Interviewer: The target is a YcfA-like protein from Bacillota: MPPKFGDLKRYCEKNGWVLVRSSDHWYYENVLAEGTVLRTKVSRAVHKEIPKQLWQRILKKQLKITEKEFWESL

The starting binder is a nanobody: EVQLLESGGGEVQPGGSLRLSCAASGFTFSLDPISWYRQAPGKQREWVSTILSTGTTAYAESVKGRFTISRDNAKNTLYLQMSSLRAEDTAVYYCAKPNRDINDDDYDNDVKNYWGQGTLVTVKP

Modelled complex:
Amino acid sequence: MPPKFGDLKRYCEKNGWVLVRSSDHWYYENVLAEGTVLRTKVSRAVHKEIPKQLWQRILKKQLKITEKEFWESL
Amino acid sequence: EVQLLESGGGEVQPGGSLRLSCAASGFTFSLDPISWYRQAPGKQREWVSTILSTGTTAYAESVKGRFTISRDNAKNTLYLQMSSLRAEDTAVYYCAKPNRDINDDDYDNDVKNYWGQGTLVTVKP
């Protein structure tokens, strides 16, 4: 079940992602222990549910975690 | 066209210092994370350090306390100040940035970096 964009924002702030730009979106970056820089962006529509297909891409391609890991780390 | 050009490499005695530079062009330097990597002969390229657009820094454990990454956004230049150099620091040093489309709605963190051509640092035995 997809989270809202506000949940994604909270995940980033709780889990070591750095807010690098605040404009049309919030832009976050996270430097992993081996040097990979992950990037994600969060819509300002914090109350809206993330569309399901977009949420799967965010998990797989951006955050690089499972959905279980996301909810456990929120 | 994105270009990254490293300089400042050379030969140095153990315990010595060098400052590397990376001149950047073809993108908005101030908005991107920029990293240093290195590759010793016969070894895989390894991460050294990253600086985010906010100035937040991260370092590989092997260089913490000896290397300092910095950026000068007015000059579009990335720096690596290296001190207490050791033989194992001998490598070709590269600067790198993520390859991204600024209008991409779903970042793909599997996209390869842009890389410079490298500068050789040799720490004499």

Where do they meet?

Designer: All structures and outcomes here are computed predictions, with no assay behind them. Numbering runs sequentially along each chain, without an antibody scheme. The binder's CDR1, CDR2 and framework cover a hydrophobic patch of target strands, formed by Val18, Val20, Val31 and Val37 and bordered by Glu29 and Arg39. CDR3 reaches the target's Lys41, helical Lys61 and Gln62, and loop residue Lys64.

Interviewer: Suppose we change the binder's proline 33 to tyrosine, threonine 54 to phenylalanine and aspartate 106 to glutamine.

Designer: Predicted binding is essentially unchanged, so the start remains the incumbent, our best design so far. Gln106 gains a backbone hydrogen bond to target Gln62, but salt bridges to target Arg39 and Lys41 disappear. Gains and losses may cancel.

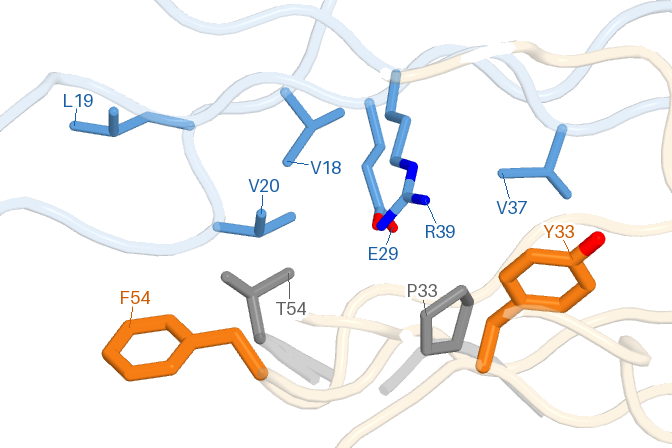
Proline 33 to tyrosine and threonine 54 to phenylalanine, old side chains gray and new orange, with target residues including Val20, Glu29 and Val37 in blue. Dashes in these pictures mark polar contacts in a single prediction; the text counts only contacts that most of the models share.

Interviewer: What about aspartate 32 to tryptophan, leucine 52 to methionine and aspartate 106 to phenylalanine?

Designer: That candidate is far inferior by the score. It removes the acid paired with target Arg39 and the leucine against target Val18 and Val31. The binder cannot be placed reliably, and no single change can be blamed.

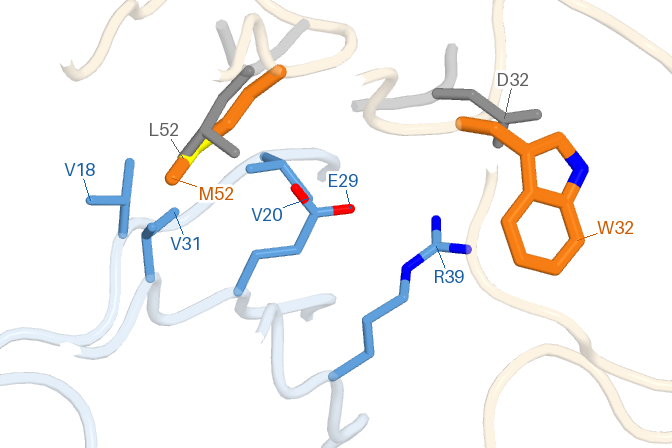
Leucine 52 to methionine and aspartate 32 to tryptophan, with target Val18, Val31 and Arg39.

Interviewer: And threonine 54 to methionine?

Designer: Predicted binding is reduced. Either side chain rests against target Val20, and binder Leu52 and Ser53 even gain contact with target Glu29, so the contacts don't explain the decline.

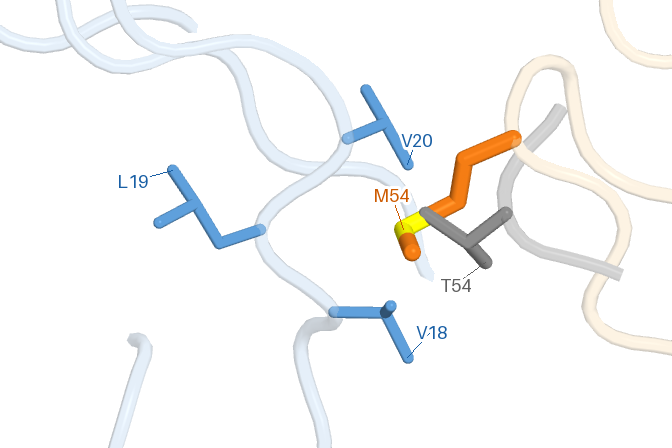
Threonine 54 to methionine, with target Val18, Leu19 and Val20.

Interviewer: How about aspartate 32 to tyrosine with proline 33 to glutamate?

Designer: The pair is computed to be unfavorable. Tyr32 gives up the salt bridge to target Arg39, while Glu33 brings negative charge near target Glu29. Together these probably outweigh a new bridge between that glutamate and binder Arg100.

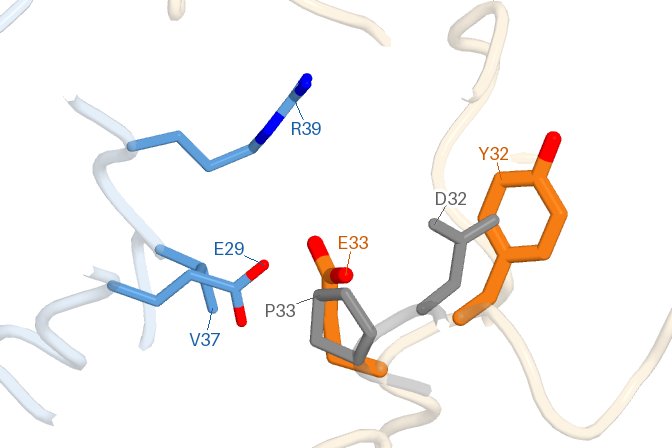
Proline 33 to glutamate and aspartate 32 to tyrosine, with target Glu29, Val37 and Arg39.

Interviewer: What does proline 98 to glycine do in CDR3?

Designer: It reduces predicted binding. Proline only grazes target Arg39, and glycine makes no lasting contact. The cost may lie in flexibility, since proline restrains a backbone that glycine loosens.

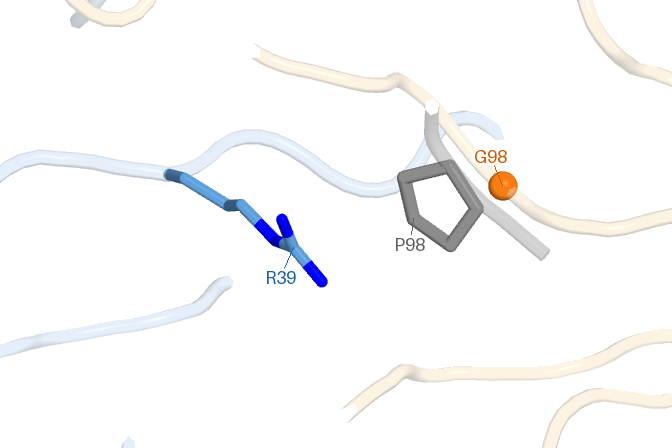
Proline 98 to glycine, with target Arg39.

Interviewer: And tyrosine 107 to phenylalanine?

Designer: The candidate is level with the incumbent by the score. Both rings lie against target Tyr27, Arg39, Thr40, Lys41 and Gln62, suggesting the hydroxyl adds little.

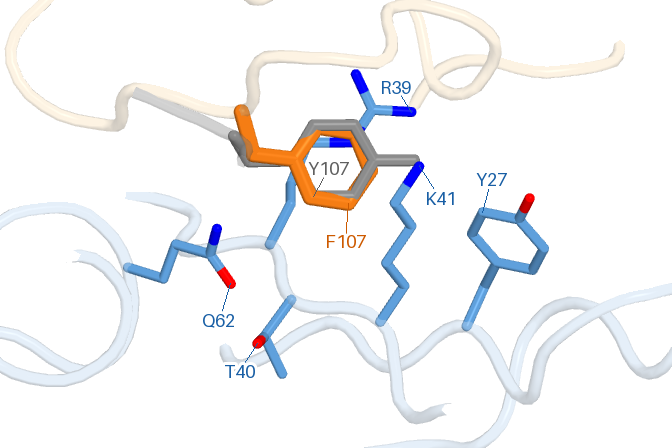
Tyrosine 107 to phenylalanine, with target Tyr27, Arg39, Lys41 and Gln62.

Interviewer: Take aspartate 32 to threonine, asparagine 109 to tyrosine and aspartate 110 to threonine.

Designer: Predicted binding is reduced. Asn109 hydrogen bonds to the target backbone at Arg39, Lys61 and Gln62, whereas tyrosine merely leans on Arg39. The threonines also forfeit salt bridges to target Arg39, Lys61 and Lys64. Losing this polar network is the likely cause, though each change's share is unknown.

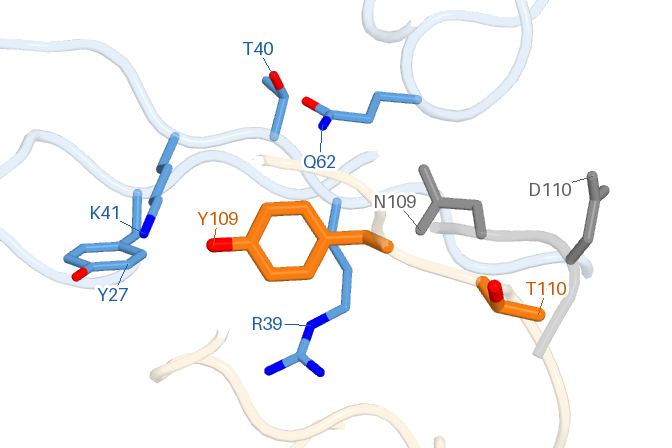
Asparagine 109 to tyrosine and aspartate 110 to threonine, the old binder overlaid on the new pose, with target Arg39, Lys41 and Gln62.

Interviewer: What if we reverse a charge, arginine 100 to glutamate?

Designer: Predicted binding stays about the same. A faint contact with target Arg39 becomes a backbone hydrogen bond, while binder Leu52 loses target Val31, perhaps an even trade.

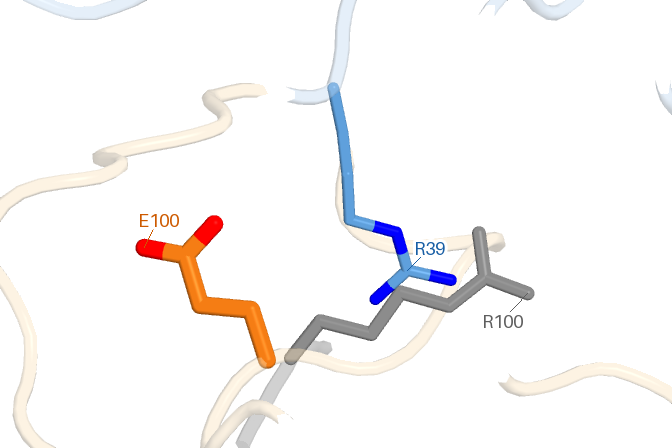
Arginine 100 to glutamate, with target Arg39.

Interviewer: And tyrosine 107 to glycine?

Designer: It is computed to be neutral. The ring's broad footprint on the target vanishes, and glycine supplies nothing steady in its place. The contacts don't explain this tolerance, a reminder that a well-connected residue can be dispensable.

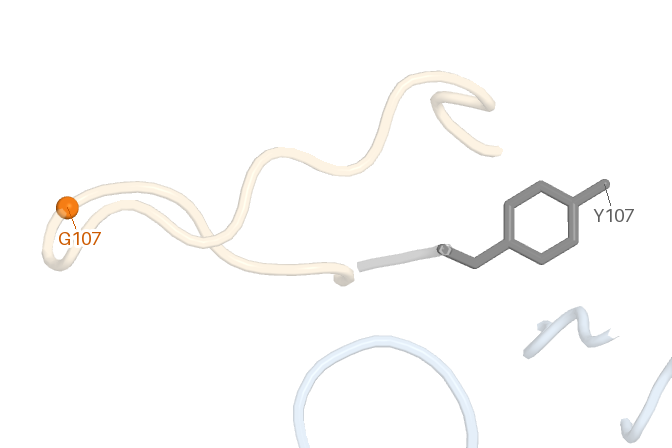
Tyrosine 107 to glycine, with the old binder overlaid on the new pose.

Interviewer: What about aspartate 104 to glutamate?

Designer: Predicted binding is effectively unchanged. Either acid only brushes target Lys41, and binder Tyr107 loses contact with that lysine at no apparent cost.

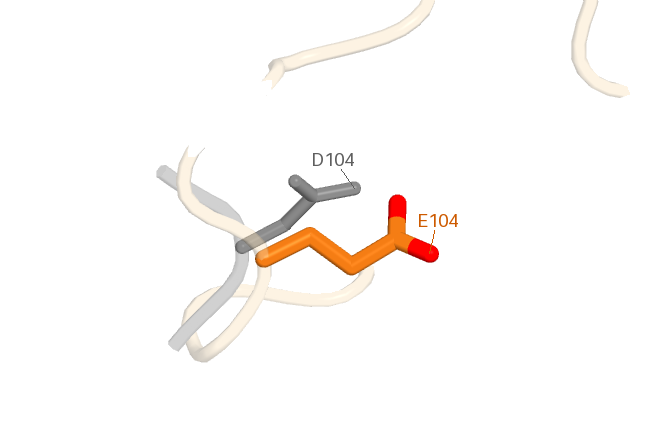
Aspartate 104 to glutamate in the binder.

Interviewer: Consider leucine 31 to phenylalanine, aspartate 104 to glycine and aspartate 105 to leucine.

Designer: They roughly tie with the incumbent by the score. Position 31 stays at the fringe, near target Arg21, and Gly104 has no stable partner. Leu105 cannot keep the salt bridge to target Lys41, which suggests that bridge is not essential.

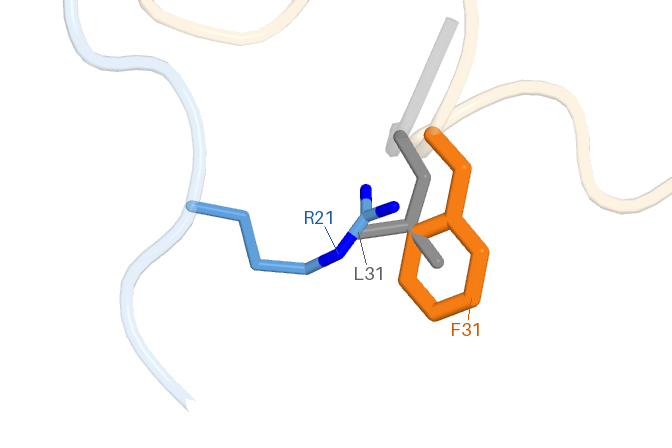
Leucine 31 to phenylalanine, with target Arg21.

Interviewer: How does leucine 52 to asparagine fare?

Designer: Predicted binding is sharply reduced. Asparagine hydrogen bonds to target Glu29 and keeps Val31 but loses Val18, while binder Trp47 and Ala58 come away from target Val31. A polar amide seems a poor cover for these valines.

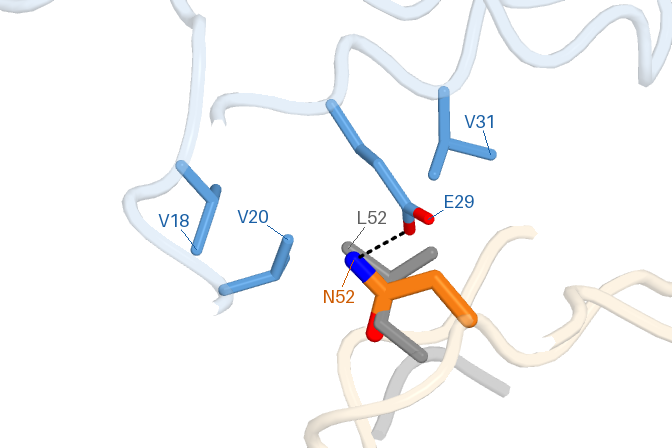
Leucine 52 to asparagine, with target Val18, Glu29 and Val31.

Interviewer: What about threonine 56 to serine, arginine 100 to tryptophan and asparagine 103 to leucine?

Designer: This candidate is superior by the score and becomes the incumbent. Where arginine hardly reaches target Arg39, Trp100 spreads across target Glu29, Val37 and Arg39. Position 56 still skims target Val18, and 103 stays out of steady contact. The ring's packing is a plausible reason, but the changes are not separated.

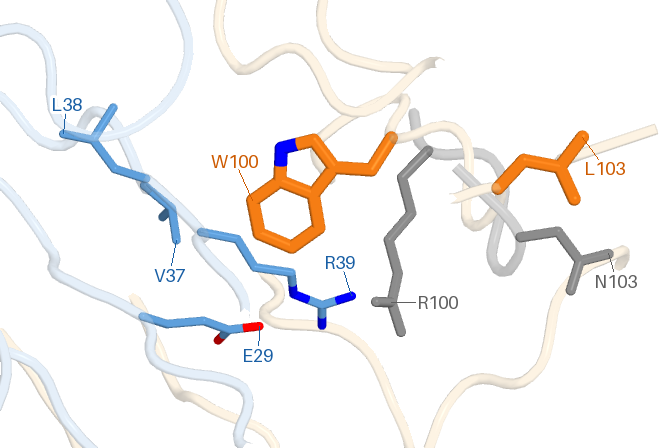
Arginine 100 to tryptophan and asparagine 103 to leucine, with target Glu29, Val37 and Arg39.

Interviewer: From there, proline 33 to lysine with threonine 50 to tyrosine?

Designer: They are computed to be strongly unfavorable. The binder takes a different pose, with Lys33 pairing with target Glu29 but sitting near the like-charged Arg39. Position 33 loses target Val37 and position 50 loses target Val31. The larger side chains may not fit the original arrangement.

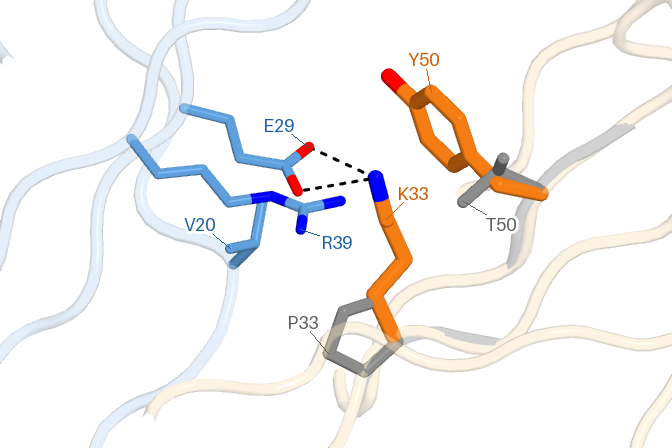
Proline 33 to lysine and threonine 50 to tyrosine, the old binder overlaid on the new pose, with target Val20, Glu29 and Arg39.

Interviewer: And isoleucine 102 to glutamate?

Designer: Predicted binding is improved, and the change is kept. Neither residue holds a target contact, but hydrogen bonds involving backbone appear elsewhere: binder Tyr37 to target Gly35, binder Asp101 to target Arg39, and binder Asp106 to target Gln62. The effect looks indirect, perhaps through loop shape or attraction to this basic region.

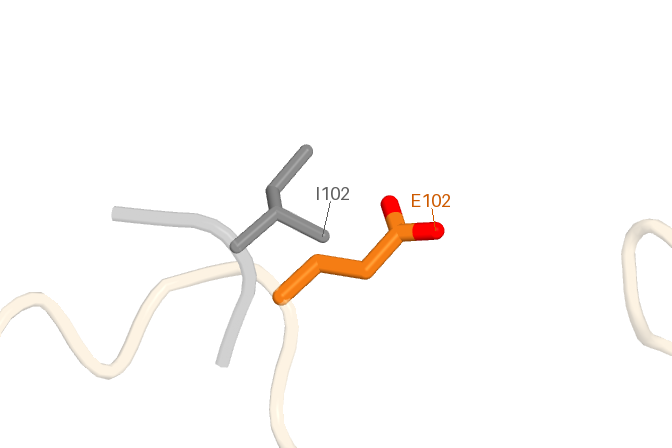
Isoleucine 102 to glutamate in the binder.

Interviewer: What does leucine 52 to phenylalanine do?

Designer: It greatly reduces predicted binding, so the incumbent stands. Leucine sits against target Val18, while with phenylalanine no trustworthy placement emerges, leaving no new contacts to interpret.

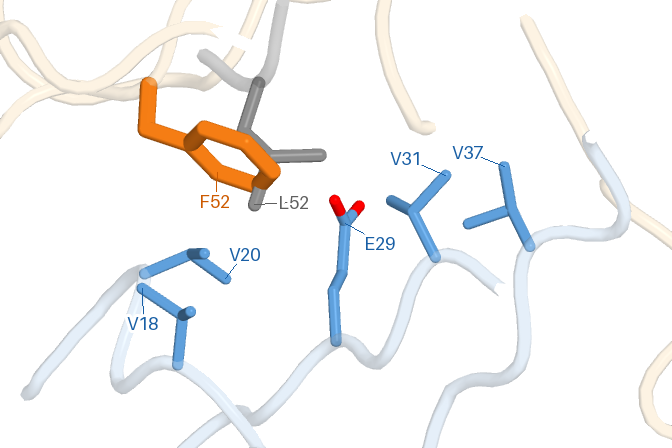
Leucine 52 to phenylalanine, with target Val18, Glu29 and Val31.

Interviewer: And leucine 52 to phenylalanine together with tryptophan 100 to arginine?

Designer: The pair is computed to be favorable, and both carry forward. Phe52 covers target Val18, Glu29, Asn30 and Val31. Arg100 forms a salt bridge with target Glu29, despite lying near target Arg39. Only position 100 differs from the previous candidate, so the phenylalanine's value depends on it. Possibly two bulky rings compete for room around that glutamate, whereas flexible arginine can adapt.

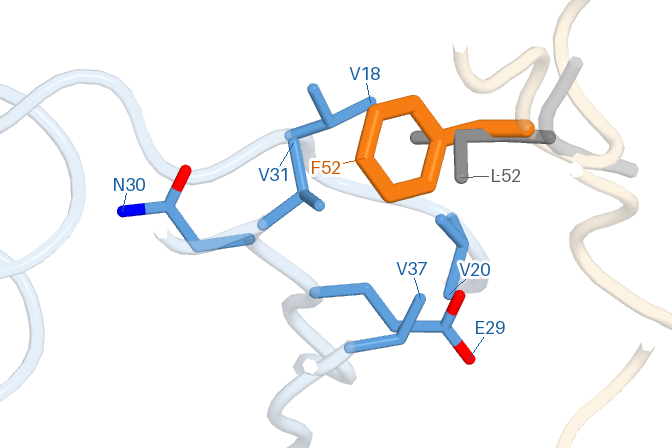
Leucine 52 to phenylalanine, with target Val18, Glu29, Asn30 and Val31.

Interviewer: How about serine 35 to tyrosine, threonine 54 to serine and aspartate 105 to glutamate?

Designer: By the score, that is far inferior. The original residues meet target Val37, Val20 and Lys41 respectively, the serine only lightly, but the candidate's position is too uncertain to assign contacts. Crowding by tyrosine is one unproven possibility.

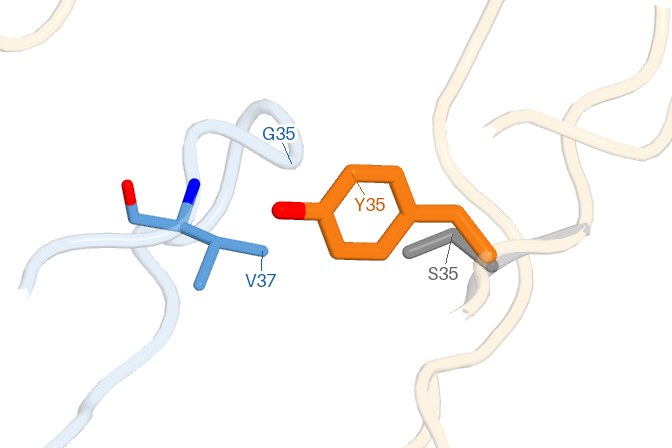
Serine 35 to tyrosine, the candidate overlaid on the earlier pose, with target Gly35 and Val37.

Interviewer: And tyrosine 107 to phenylalanine with aspartate 108 to methionine?

Designer: Predicted binding is reduced, so neither is kept. Phe107 preserves the ring's contacts, but Met108 loses the salt bridge to target Lys61, and binder Asp101 and Asn109 lose backbone hydrogen bonding. Since the ring change alone is neutral in the starting design, the missing acid is the likelier cause.

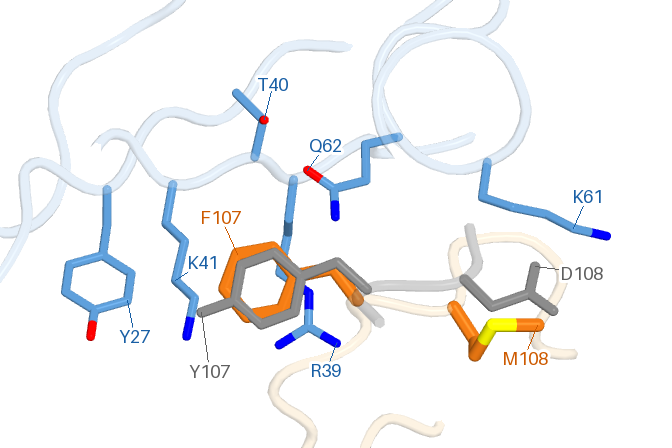
Tyrosine 107 to phenylalanine and aspartate 108 to methionine, with target Tyr27, Arg39, Lys61 and Gln62.

Interviewer: Which design ranks highest overall?

Designer: The incumbent, with this sequence: EVQLLESGGGEVQPGGSLRLSCAASGFTFSLDPISWYRQAPGKQREWVSTIFSTGSTAYAESVKGRFTISRDNAKNTLYLQMSSLRAEDTAVYYCAKPNRDELDDDYDNDVKNYWGQGTLVTVKP

Relative to the start, it carries leucine 52 to phenylalanine, threonine 56 to serine, isoleucine 102 to glutamate and asparagine 103 to leucine, with arginine back at 100. It is far superior by the score, and its interface is predicted with confidence.

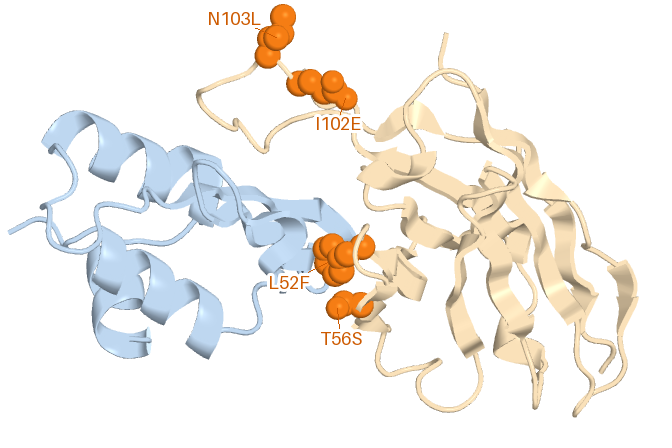
The final complex, target pale blue and binder pale orange, with side chains that differ from the start as orange spheres.

Interviewer: So what does this target want from a binder?

Designer: The predictions favor hydrophobic cover for its strand valines, supplied by binder Trp47 and position 52, with compact Pro33, Thr50 and Thr54 alongside. Phenylalanine suits 52 when Arg100 is there to pair with target Glu29.

In CDR3, they favor Pro98, a glutamate at 102, and a polar stretch in which Asn109 bonds to target backbone while Asp108 and Asp110 meet target Lys61 and Lys64, although support for that stretch comes from combined changes. Binder positions 104 and 107 look tolerant in the starting design.

They argue against asparagine at 52, Phe52 alongside Trp100, methionine at 54 and glycine at 98. Combinations that put a charge at 33, or tyrosine at 35 or 50, are also computed to be unfavorable.